The site on the bacterial transcriptional regulator SinR poses a problem of mixed chemistry. Its helices present aromatic rings and a run of aliphatic side chains, with acids and lysines close beside them. A binder has to cover the greasy surface while accommodating charged groups that are costly to take out of water.

Target sequence: MGWDTGVTVATPLGDKIRRLRREQKLSLDALAAAAGMSKSYLWELENNDDANPTMEKLASIAAVLNVTPEFLAHNELADQPEDAFDKAFFRNYKTLKPETKHQLLEILKTLKKTQG

The starting design is a helical minibinder of 74 residues: SELSEEEEEIVEREGREPRRTLRRMKRSGASPSELINALLRFVDRIERKGFSPKVREAIYASLVLYLLFLLSSQ

A model of the two together, with the target as the first chain:
Amino acid sequence: MGWDTGVTVATPLGDKIRRLRREQKLSLDALAAAAGMSKSYLWELENNDDANPTMEKLASIAAVLNVTPEFLAHNELADQPEDAFDKAFFRNYKTLKPETKHQLLEILKTLKKTQG
Amino acid sequence: SELSEEEEEIVEREGREPRRTLRRMKRSGASPSELINALLRFVDRIERKGFSPKVREAIYASLVLYLLFLLSSQ
Repeated sequence: MGWDTGVTVATPLGDKIRRLRREQKLSLDALAAAAGMSKSYLWELENNDDANPTMEKLASIAAVLNVTPEFLAHNELADQPEDAFDKAFFRNYKTLKPETKHQLLEILKTLKKTQG
Repeated sequence: SELSEEEEEIVEREGREPRRTLRRMKRSGASPSELINALLRFVDRIERKGFSPKVREAIYASLVLYLLFLLSSQ
């Protein structure tokens, strides 16, 4: 179990829209109005993994959020730079000297003290 | 000593969810303190899974390094 919030039912598209909206401090109503759609329609886009918006609607949302429609439409899984980064990170981790790994464990002990 | 191929797979797999969670929290504006607390809870959870000391410490070291990377990035 991750943090009681580790998995959402939102699609990658819905999650991206919600994240970008919140970063710009827009309410659901505000984004819907600016994009020319109803609040309930936008809610469905953010929360229903079966949502399949037209390109026109994607473009409208993208314009308000200052991203491209392609960015919104892209699946974040598998081919995202972040997945490649995690793979590279783990590869670099495996090459660390034992001394460095020990130092990381000492940092963990220190963190436990500052939070305990 | 070095981890076997099987042990390395465990380290990578067991760290996947914690890394993803920490990254998501950072992007959502979590403070350094919130990120540290999350790491400590993952460490506690992993401690209870009963991995060998070698595997457990490898998981911990990798997660601490990941946290430091996240804290150093913009």

Nothing here is measured; all structures and outcomes are computed predictions.

## Variant 1: Gln74Asn

Gln74, the binder's last residue, sits in a loop and has no lasting contact with the target. Basically, Gln74Asn pushes predicted binding nowhere. The pose shifts, but the shorter amide finds no partner either, which probably explains the tie. The starting design remains the running best.

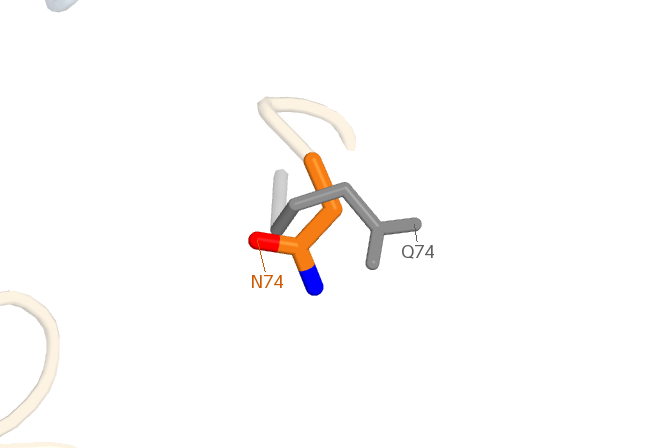
Gln74Asn, with the old side chain gray and the new one orange; target residues, blue in the close-ups, are too distant to appear here. In every panel, a dashed line is a polar contact in that particular model; a bond that most other predictions lack is treated as absent in the text.

## Variant 2: Tyr66Phe

Tyr66, in the binder's third helix, rests against target Phe85 and Phe89 and hydrogen-bonds to target Asp86. The sequence containing Tyr66Phe is predicted to bind more tightly, and it becomes the running best.

Phe66 keeps the aromatic contacts and gives up the hydrogen bond. The pose shifts, and binder Arg23 trades its salt bridge to Asp86 for contact with Phe85. A partly buried hydroxyl must repay the cost of leaving water, and this one may not have done so.

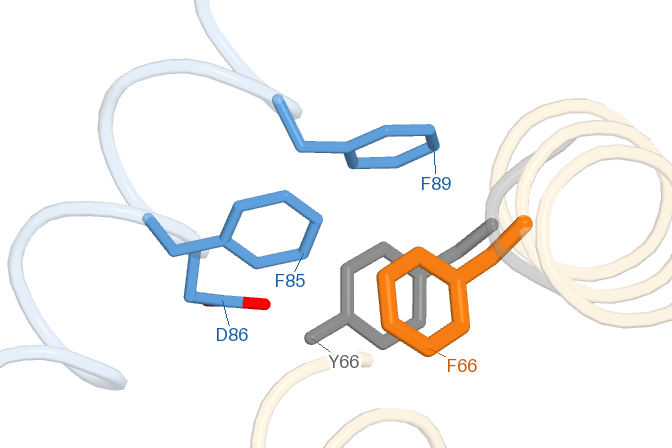
Tyr66Phe beside target Phe85, Asp86 and Phe89.

## Variant 3: Ser62Tyr

Ser62, a turn earlier on the same binder helix, lies against target Tyr93. Against the running best, Ser62Tyr likely loses on predicted binding by a wide margin, and it is dropped.

Tyr62 reaches target Phe85, Asp86 and Phe89 and hydrogen-bonds to the aspartate. The pose moves, bringing binder Leu3 and Glu8 onto target Phe90. Meanwhile, binder Arg19 leaves Phe89, Arg23 leaves Phe85, and Arg27 loses its salt bridge to target Glu82. The large ring seems to gain its contacts by displacing a better arrangement.

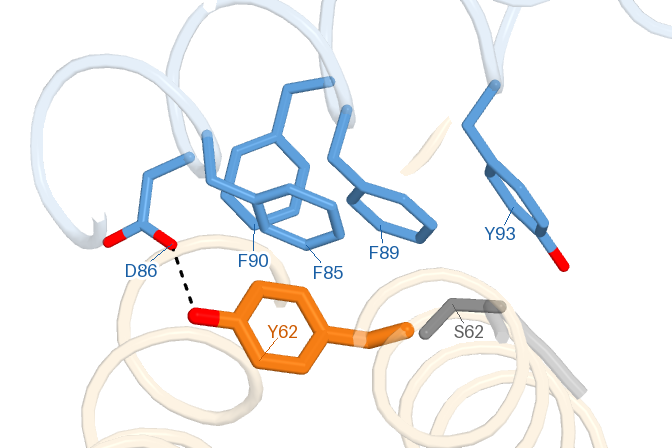
Ser62Tyr among target Phe85, Asp86, Phe89, Phe90 and Tyr93.

## Variant 4: Arg16Ala + Arg20Ile

In the binder's first helix, Arg16 grazes target Asp86 and Arg20 forms a salt bridge with target Asp83. In the modelled complex, Arg16Ala + Arg20Ile is an affinity-reducing change and is not kept.

Neither new residue holds on to the target. Removing positive charge beside an acidic patch is a plausible cause, though the cost cannot be divided between the swaps.

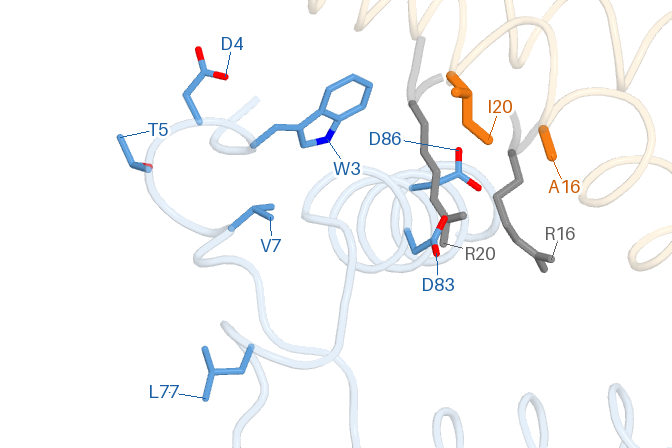
Arg16Ala + Arg20Ile, with target residues including Trp3, Asp4, Leu77, Asp83 and Asp86.

## Variant 5: Glu8Trp + Glu9Arg

Early in the binder's first helix, Glu8 makes a salt bridge with target Lys94, while Glu9 has no regular partner on the target. Basically, Glu8Trp + Glu9Arg pushes predicted binding upward, and both swaps join Tyr66Phe in the running best.

Trp8 spreads over target Phe90, Tyr93 and Lys94. Arg9 makes no persistent contact, and binder Arg23 stops leaning on target Glu82. The indole probably covers this aromatic patch better than a carboxylate can, but the charge reversal at position 9 could also contribute.

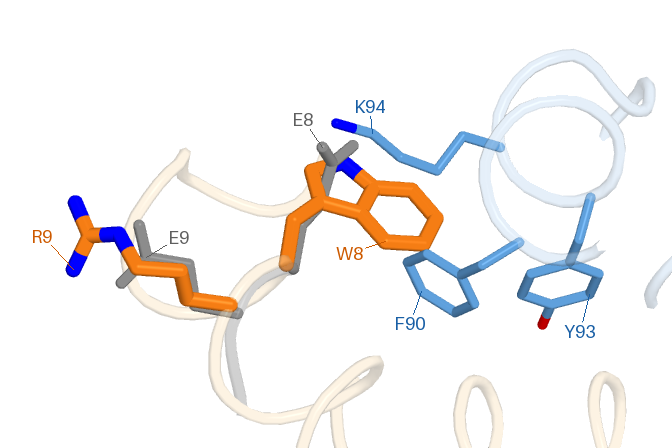
Glu8Trp + Glu9Arg with target Phe90, Tyr93 and Lys94.

## Variant 6: Ser28Ala + Ser62Tyr

Ser28, in the binder's first helix, has no stable target contact, and binder Ser62 meets target Tyr93. The sequence containing Ser28Ala + Ser62Tyr is predicted to bind far more loosely and is set aside.

In a shifted pose, Ala28 touches target Thr54 and shares a backbone hydrogen bond with target Met55. Tyr62 again engages target Phe85, Asp86 and Phe89. Binder Arg19 and Arg23 lose their aromatic contacts, and binder Ala58 now rests on Tyr93 without its backbone hydrogen bond. The resemblance to variant 3 points toward the tyrosine.

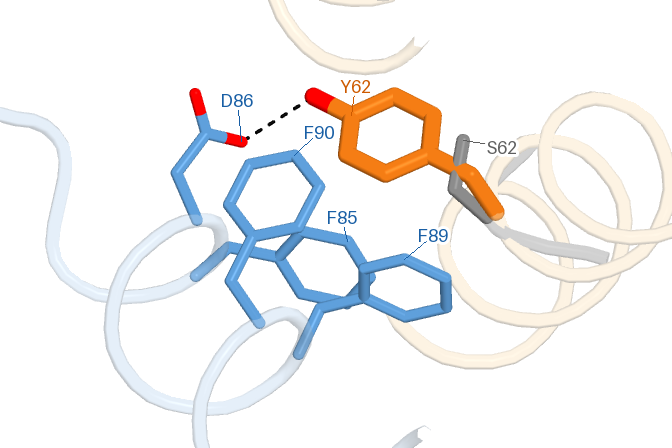
Ser62Tyr near target Phe85, Asp86, Phe89 and Phe90, with the old binder overlaid on the new pose.

## Variant 7: Ala61Ser + Ser62Tyr

In the binder's third helix, Ala61 nestles against target Tyr93 and Leu104, and Ser62 also touches Tyr93. Against the running best, Ala61Ser + Ser62Tyr likely loses heavily on computed binding, so neither swap is retained.

Ser61 contacts target Phe89 and Tyr93, while Tyr62 takes the same partners as before. The pose shifts, with the same losses at binder Arg19, Arg23 and Ala58 as in variant 6. The shared tyrosine is again the suspect.

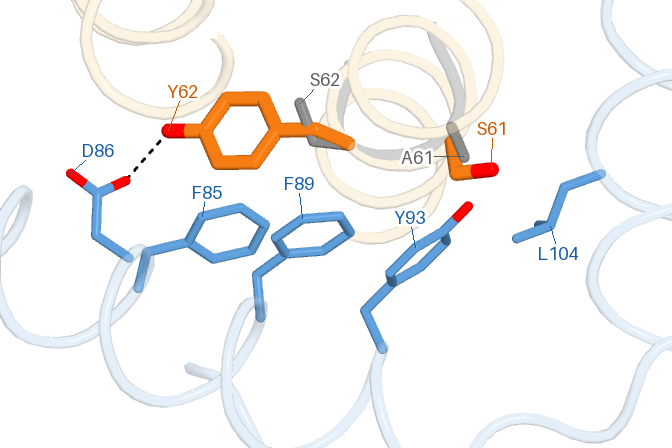
Ala61Ser + Ser62Tyr with target Phe85, Asp86, Phe89, Tyr93 and Leu104, the old binder overlaid on the new pose.

## Variant 8: Ser62Tyr

Binder Ser62, still against target Tyr93, is now swapped alone in the design carrying Trp8 and Arg9. For the modelled complex, Ser62Tyr is a strongly affinity-reducing change, and the running best stands.

Tyr62 hydrogen-bonds to target Asp86 between Phe85 and Phe89, the pose moves, and the losses at binder Arg19, Arg23 and Ala58 recur. Tyrosine alone is therefore enough to reproduce the pattern of the two paired variants, probably because it is too bulky here.

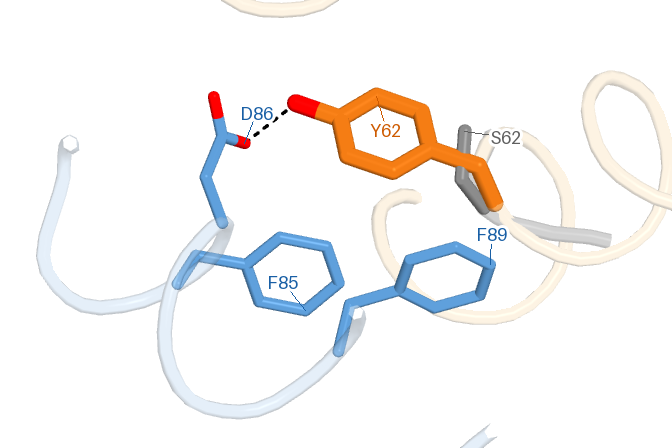
Ser62Tyr against target Phe85, Asp86 and Phe89, with the old binder superposed on the new pose.

## Variant 9: Arg19Met

Arg19, in the binder's first helix, forms a salt bridge with target Asp86 and lies along target Phe89. Basically, Arg19Met pushes predicted binding sharply downward, so arginine stays.

Met19 touches target Asp86, Phe89 and Phe90 but cannot pair with a charge. Binder Arg23 takes up a salt bridge to Asp86 and leaves target Phe85. Binder Ala61 gains target Leu105, while Ala58 loses its hydrogen bond to target Tyr93. Arginine likely suits this spot because it serves the acid and the ring at once.

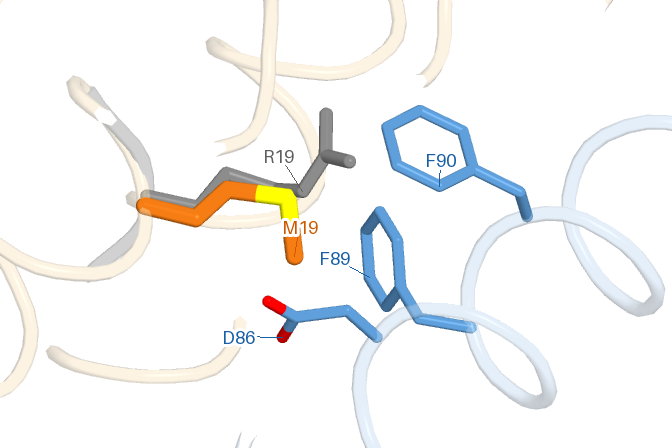
Arg19Met with target Asp86, Phe89 and Phe90, the old binder superposed on the new pose.

## Variant 10: Ala61Ser

Binder Ala61, whose methyl meets target Tyr93 and Leu104, is now changed on its own. The sequence containing Ala61Ser is predicted to bind with about the same tightness and is not carried forward.

Ser61 keeps those neighbours, hydrogen-bonds to Tyr93, and also reaches target Lys101 and Leu105. The gains may only offset the cost of burying a hydroxyl. The tie supports blaming Tyr62 in variant 7.

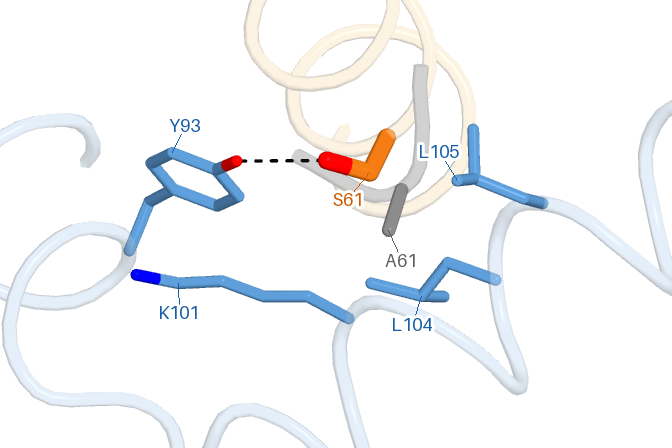
Ala61Ser amid target Tyr93, Lys101, Leu104 and Leu105.

## Variant 11: Phe69Val

Phe69, late in the binder's third helix, leans on target Phe85. Against the running best, Phe69Val likely ties on predicted binding, and phenylalanine is retained.

Val69 only brushes target Phe89, while binder Ala61 picks up target Leu105. Either the ring contributes little, or small adjustments elsewhere make up for it.

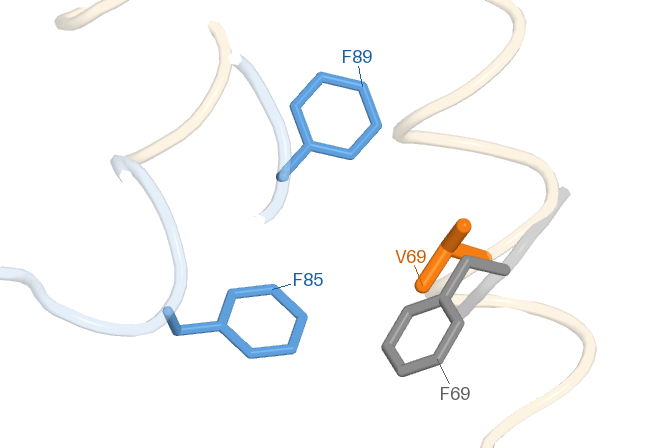
Phe69Val next to target Phe85 and Phe89.

## Variant 12: Asn37Leu + Leu67Trp

Asn37, in the binder's second helix, skims target Gln115, and Leu67, in its third, just reaches target Leu111. In the predicted complex, Asn37Leu + Leu67Trp is a roughly affinity-neutral change and is not adopted.

Leu37 remains in marginal contact with Gln115, whereas Trp67 settles onto Leu111. Extra hydrophobic bulk at this edge of the interface appears to offer no net benefit.

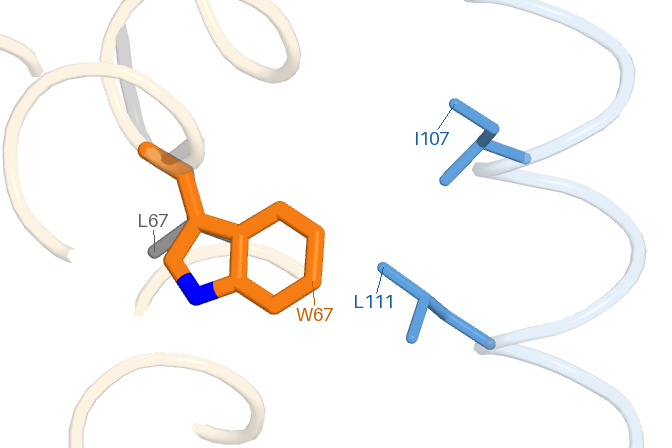
Leu67Trp beside target Ile107 and Leu111.

## Variant 13: Leu65Val + Leu68Tyr

In the binder's third helix, Leu65 fits among target Phe89, Tyr93 and Leu104, and Leu68 lightly touches target Leu104 and Ile107. Basically, Leu65Val + Leu68Tyr pushes predicted binding far downward, and both leucines stay.

The modelled placement is too uncertain for new contacts to be described. Valine is shorter and less favorable in a helix than leucine, and tyrosine might crowd the aliphatic surface. Either swap, or both, could be responsible.

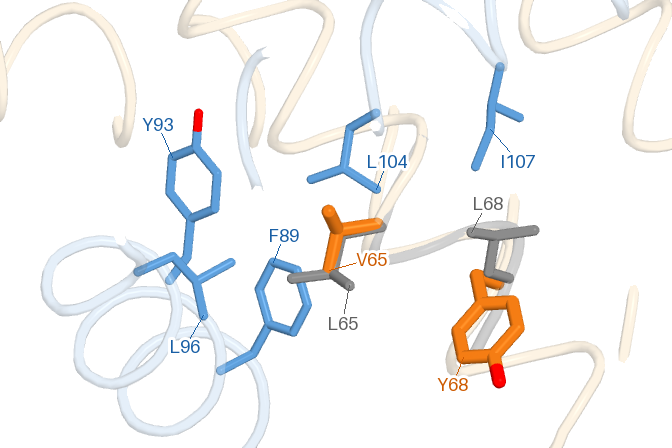
Leu65Val + Leu68Tyr overlaid on the earlier design's pose, with target Phe89, Tyr93, Leu96, Leu104 and Ile107.

## Variant 14: Gln74Asn

The binder's terminal Gln74, still without a steady target partner, is swapped in the current running best. The sequence containing Gln74Asn is expected to bind about as tightly, and glutamine remains. Asn74 also stays unengaged, consistent with a terminus outside the interface.

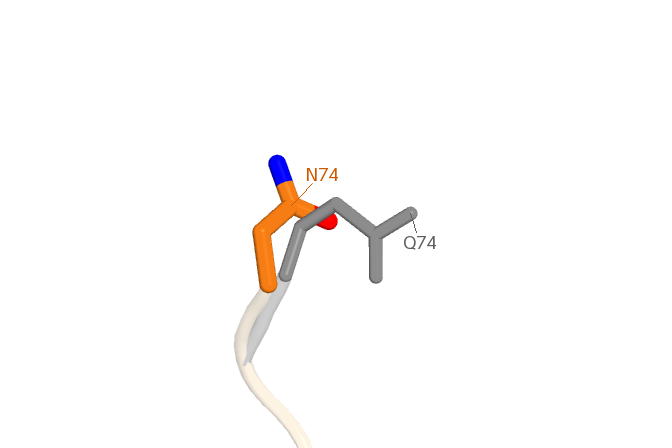
Gln74Asn with the old binder overlaid on the new pose and no target residue near enough to draw.

## Variant 15: Ser33Glu + Ala61Ser

Ser33, in the binder's second helix, makes glancing contact with target Gln115, while binder Ala61 sits against target Tyr93 and Leu104. Against the running best, Ser33Glu + Ala61Ser likely ties on modelled binding and is left behind.

Glu33 finds no consistent partner. Ser61 again hydrogen-bonds to Tyr93 and contacts target Lys101, Leu104 and Leu105, and binder Leu65 adds target Leu96. As in variant 10, serine seems tolerated without being an advantage.

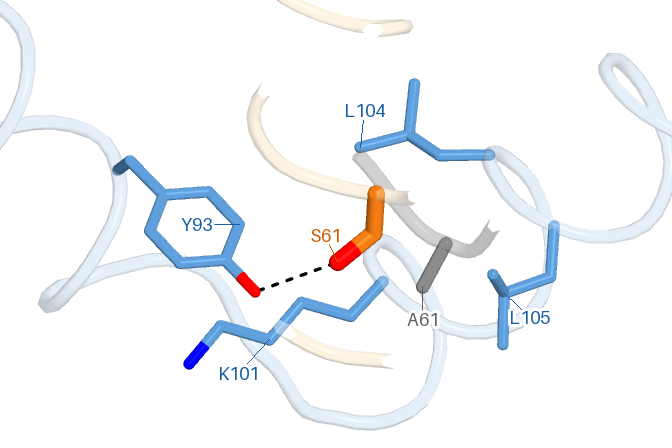
Ala61Ser with target Tyr93, Lys101, Leu104 and Leu105.

## Variant 16: Leu40Ile

Leu40, in the binder's second helix, covers target Leu111, Lys112 and Gln115. For the computed complex, Leu40Ile is an essentially affinity-neutral change, so leucine is kept.

Ile40 holds Lys112 and Gln115 but lets go of Leu111. A side chain of equal size and similar greasiness is apparently sufficient, despite its different branching.

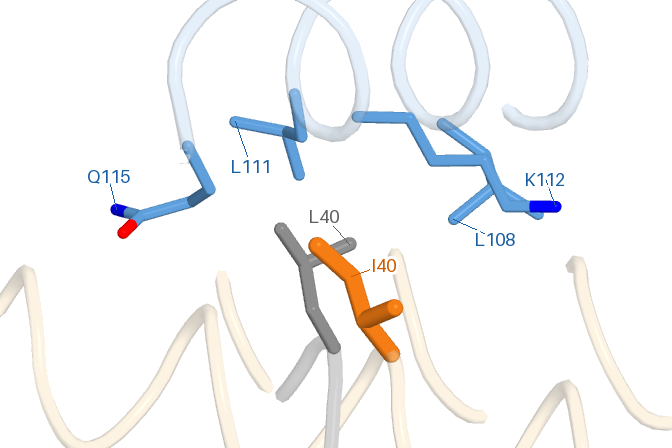
Leu40Ile near target Leu108, Leu111, Lys112 and Gln115.

## The resulting design

The overall best is variant 5, which carries Glu8Trp + Glu9Arg + Tyr66Phe. It is predicted to bind far better than the starting design, and its interface is modelled with confidence.

Final sequence: SELSEEEWRIVEREGREPRRTLRRMKRSGASPSELINALLRFVDRIERKGFSPKVREAIYASLVLFLLFLLSSQ

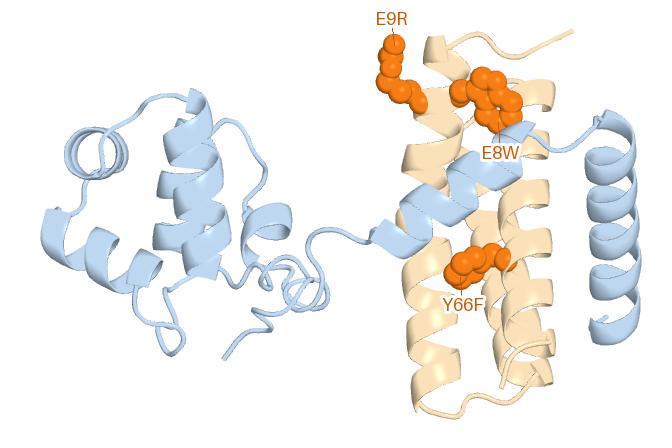
The whole final complex, with the target pale blue, the binder pale orange, and side chains that differ from the start as orange spheres.

## What SinR wants from a binder

The predictions favor a largely nonpolar third helix at the centre of the interface. Binder Phe66 meets target Phe85 and Phe89 and is preferred to tyrosine, while binder Leu65 spans target Phe89, Tyr93 and Leu104. Binder Tyr60 and Val64, with Ile36, Leu40 and Val43 from the second helix, cover the leucine-rich stretch from target Leu104 to Gln115, although only position 40 among these is varied. Next to target Tyr93, small binder side chains fit: alanine or serine at 61, and serine at 62.

On the binder's first helix, the predictions favor Arg19 against target Asp86 and Phe89, and keeping the Arg16 and Arg20 pair beside the acidic patch. They also favor Trp8 over target Phe90, Tyr93 and Lys94, a swap tested only together with Arg9.

The changes to avoid in the binder are tyrosine at 62, methionine at 19, the joint removal of Arg16 and Arg20, and Leu65Val + Leu68Tyr. The swaps tried at 33, 37, 40, 67, 69 and 74 make little predicted difference. Overall, the predictions favor covering the target's aromatic rings without crowding the central helix or stripping the nearby acids of their arginine partners.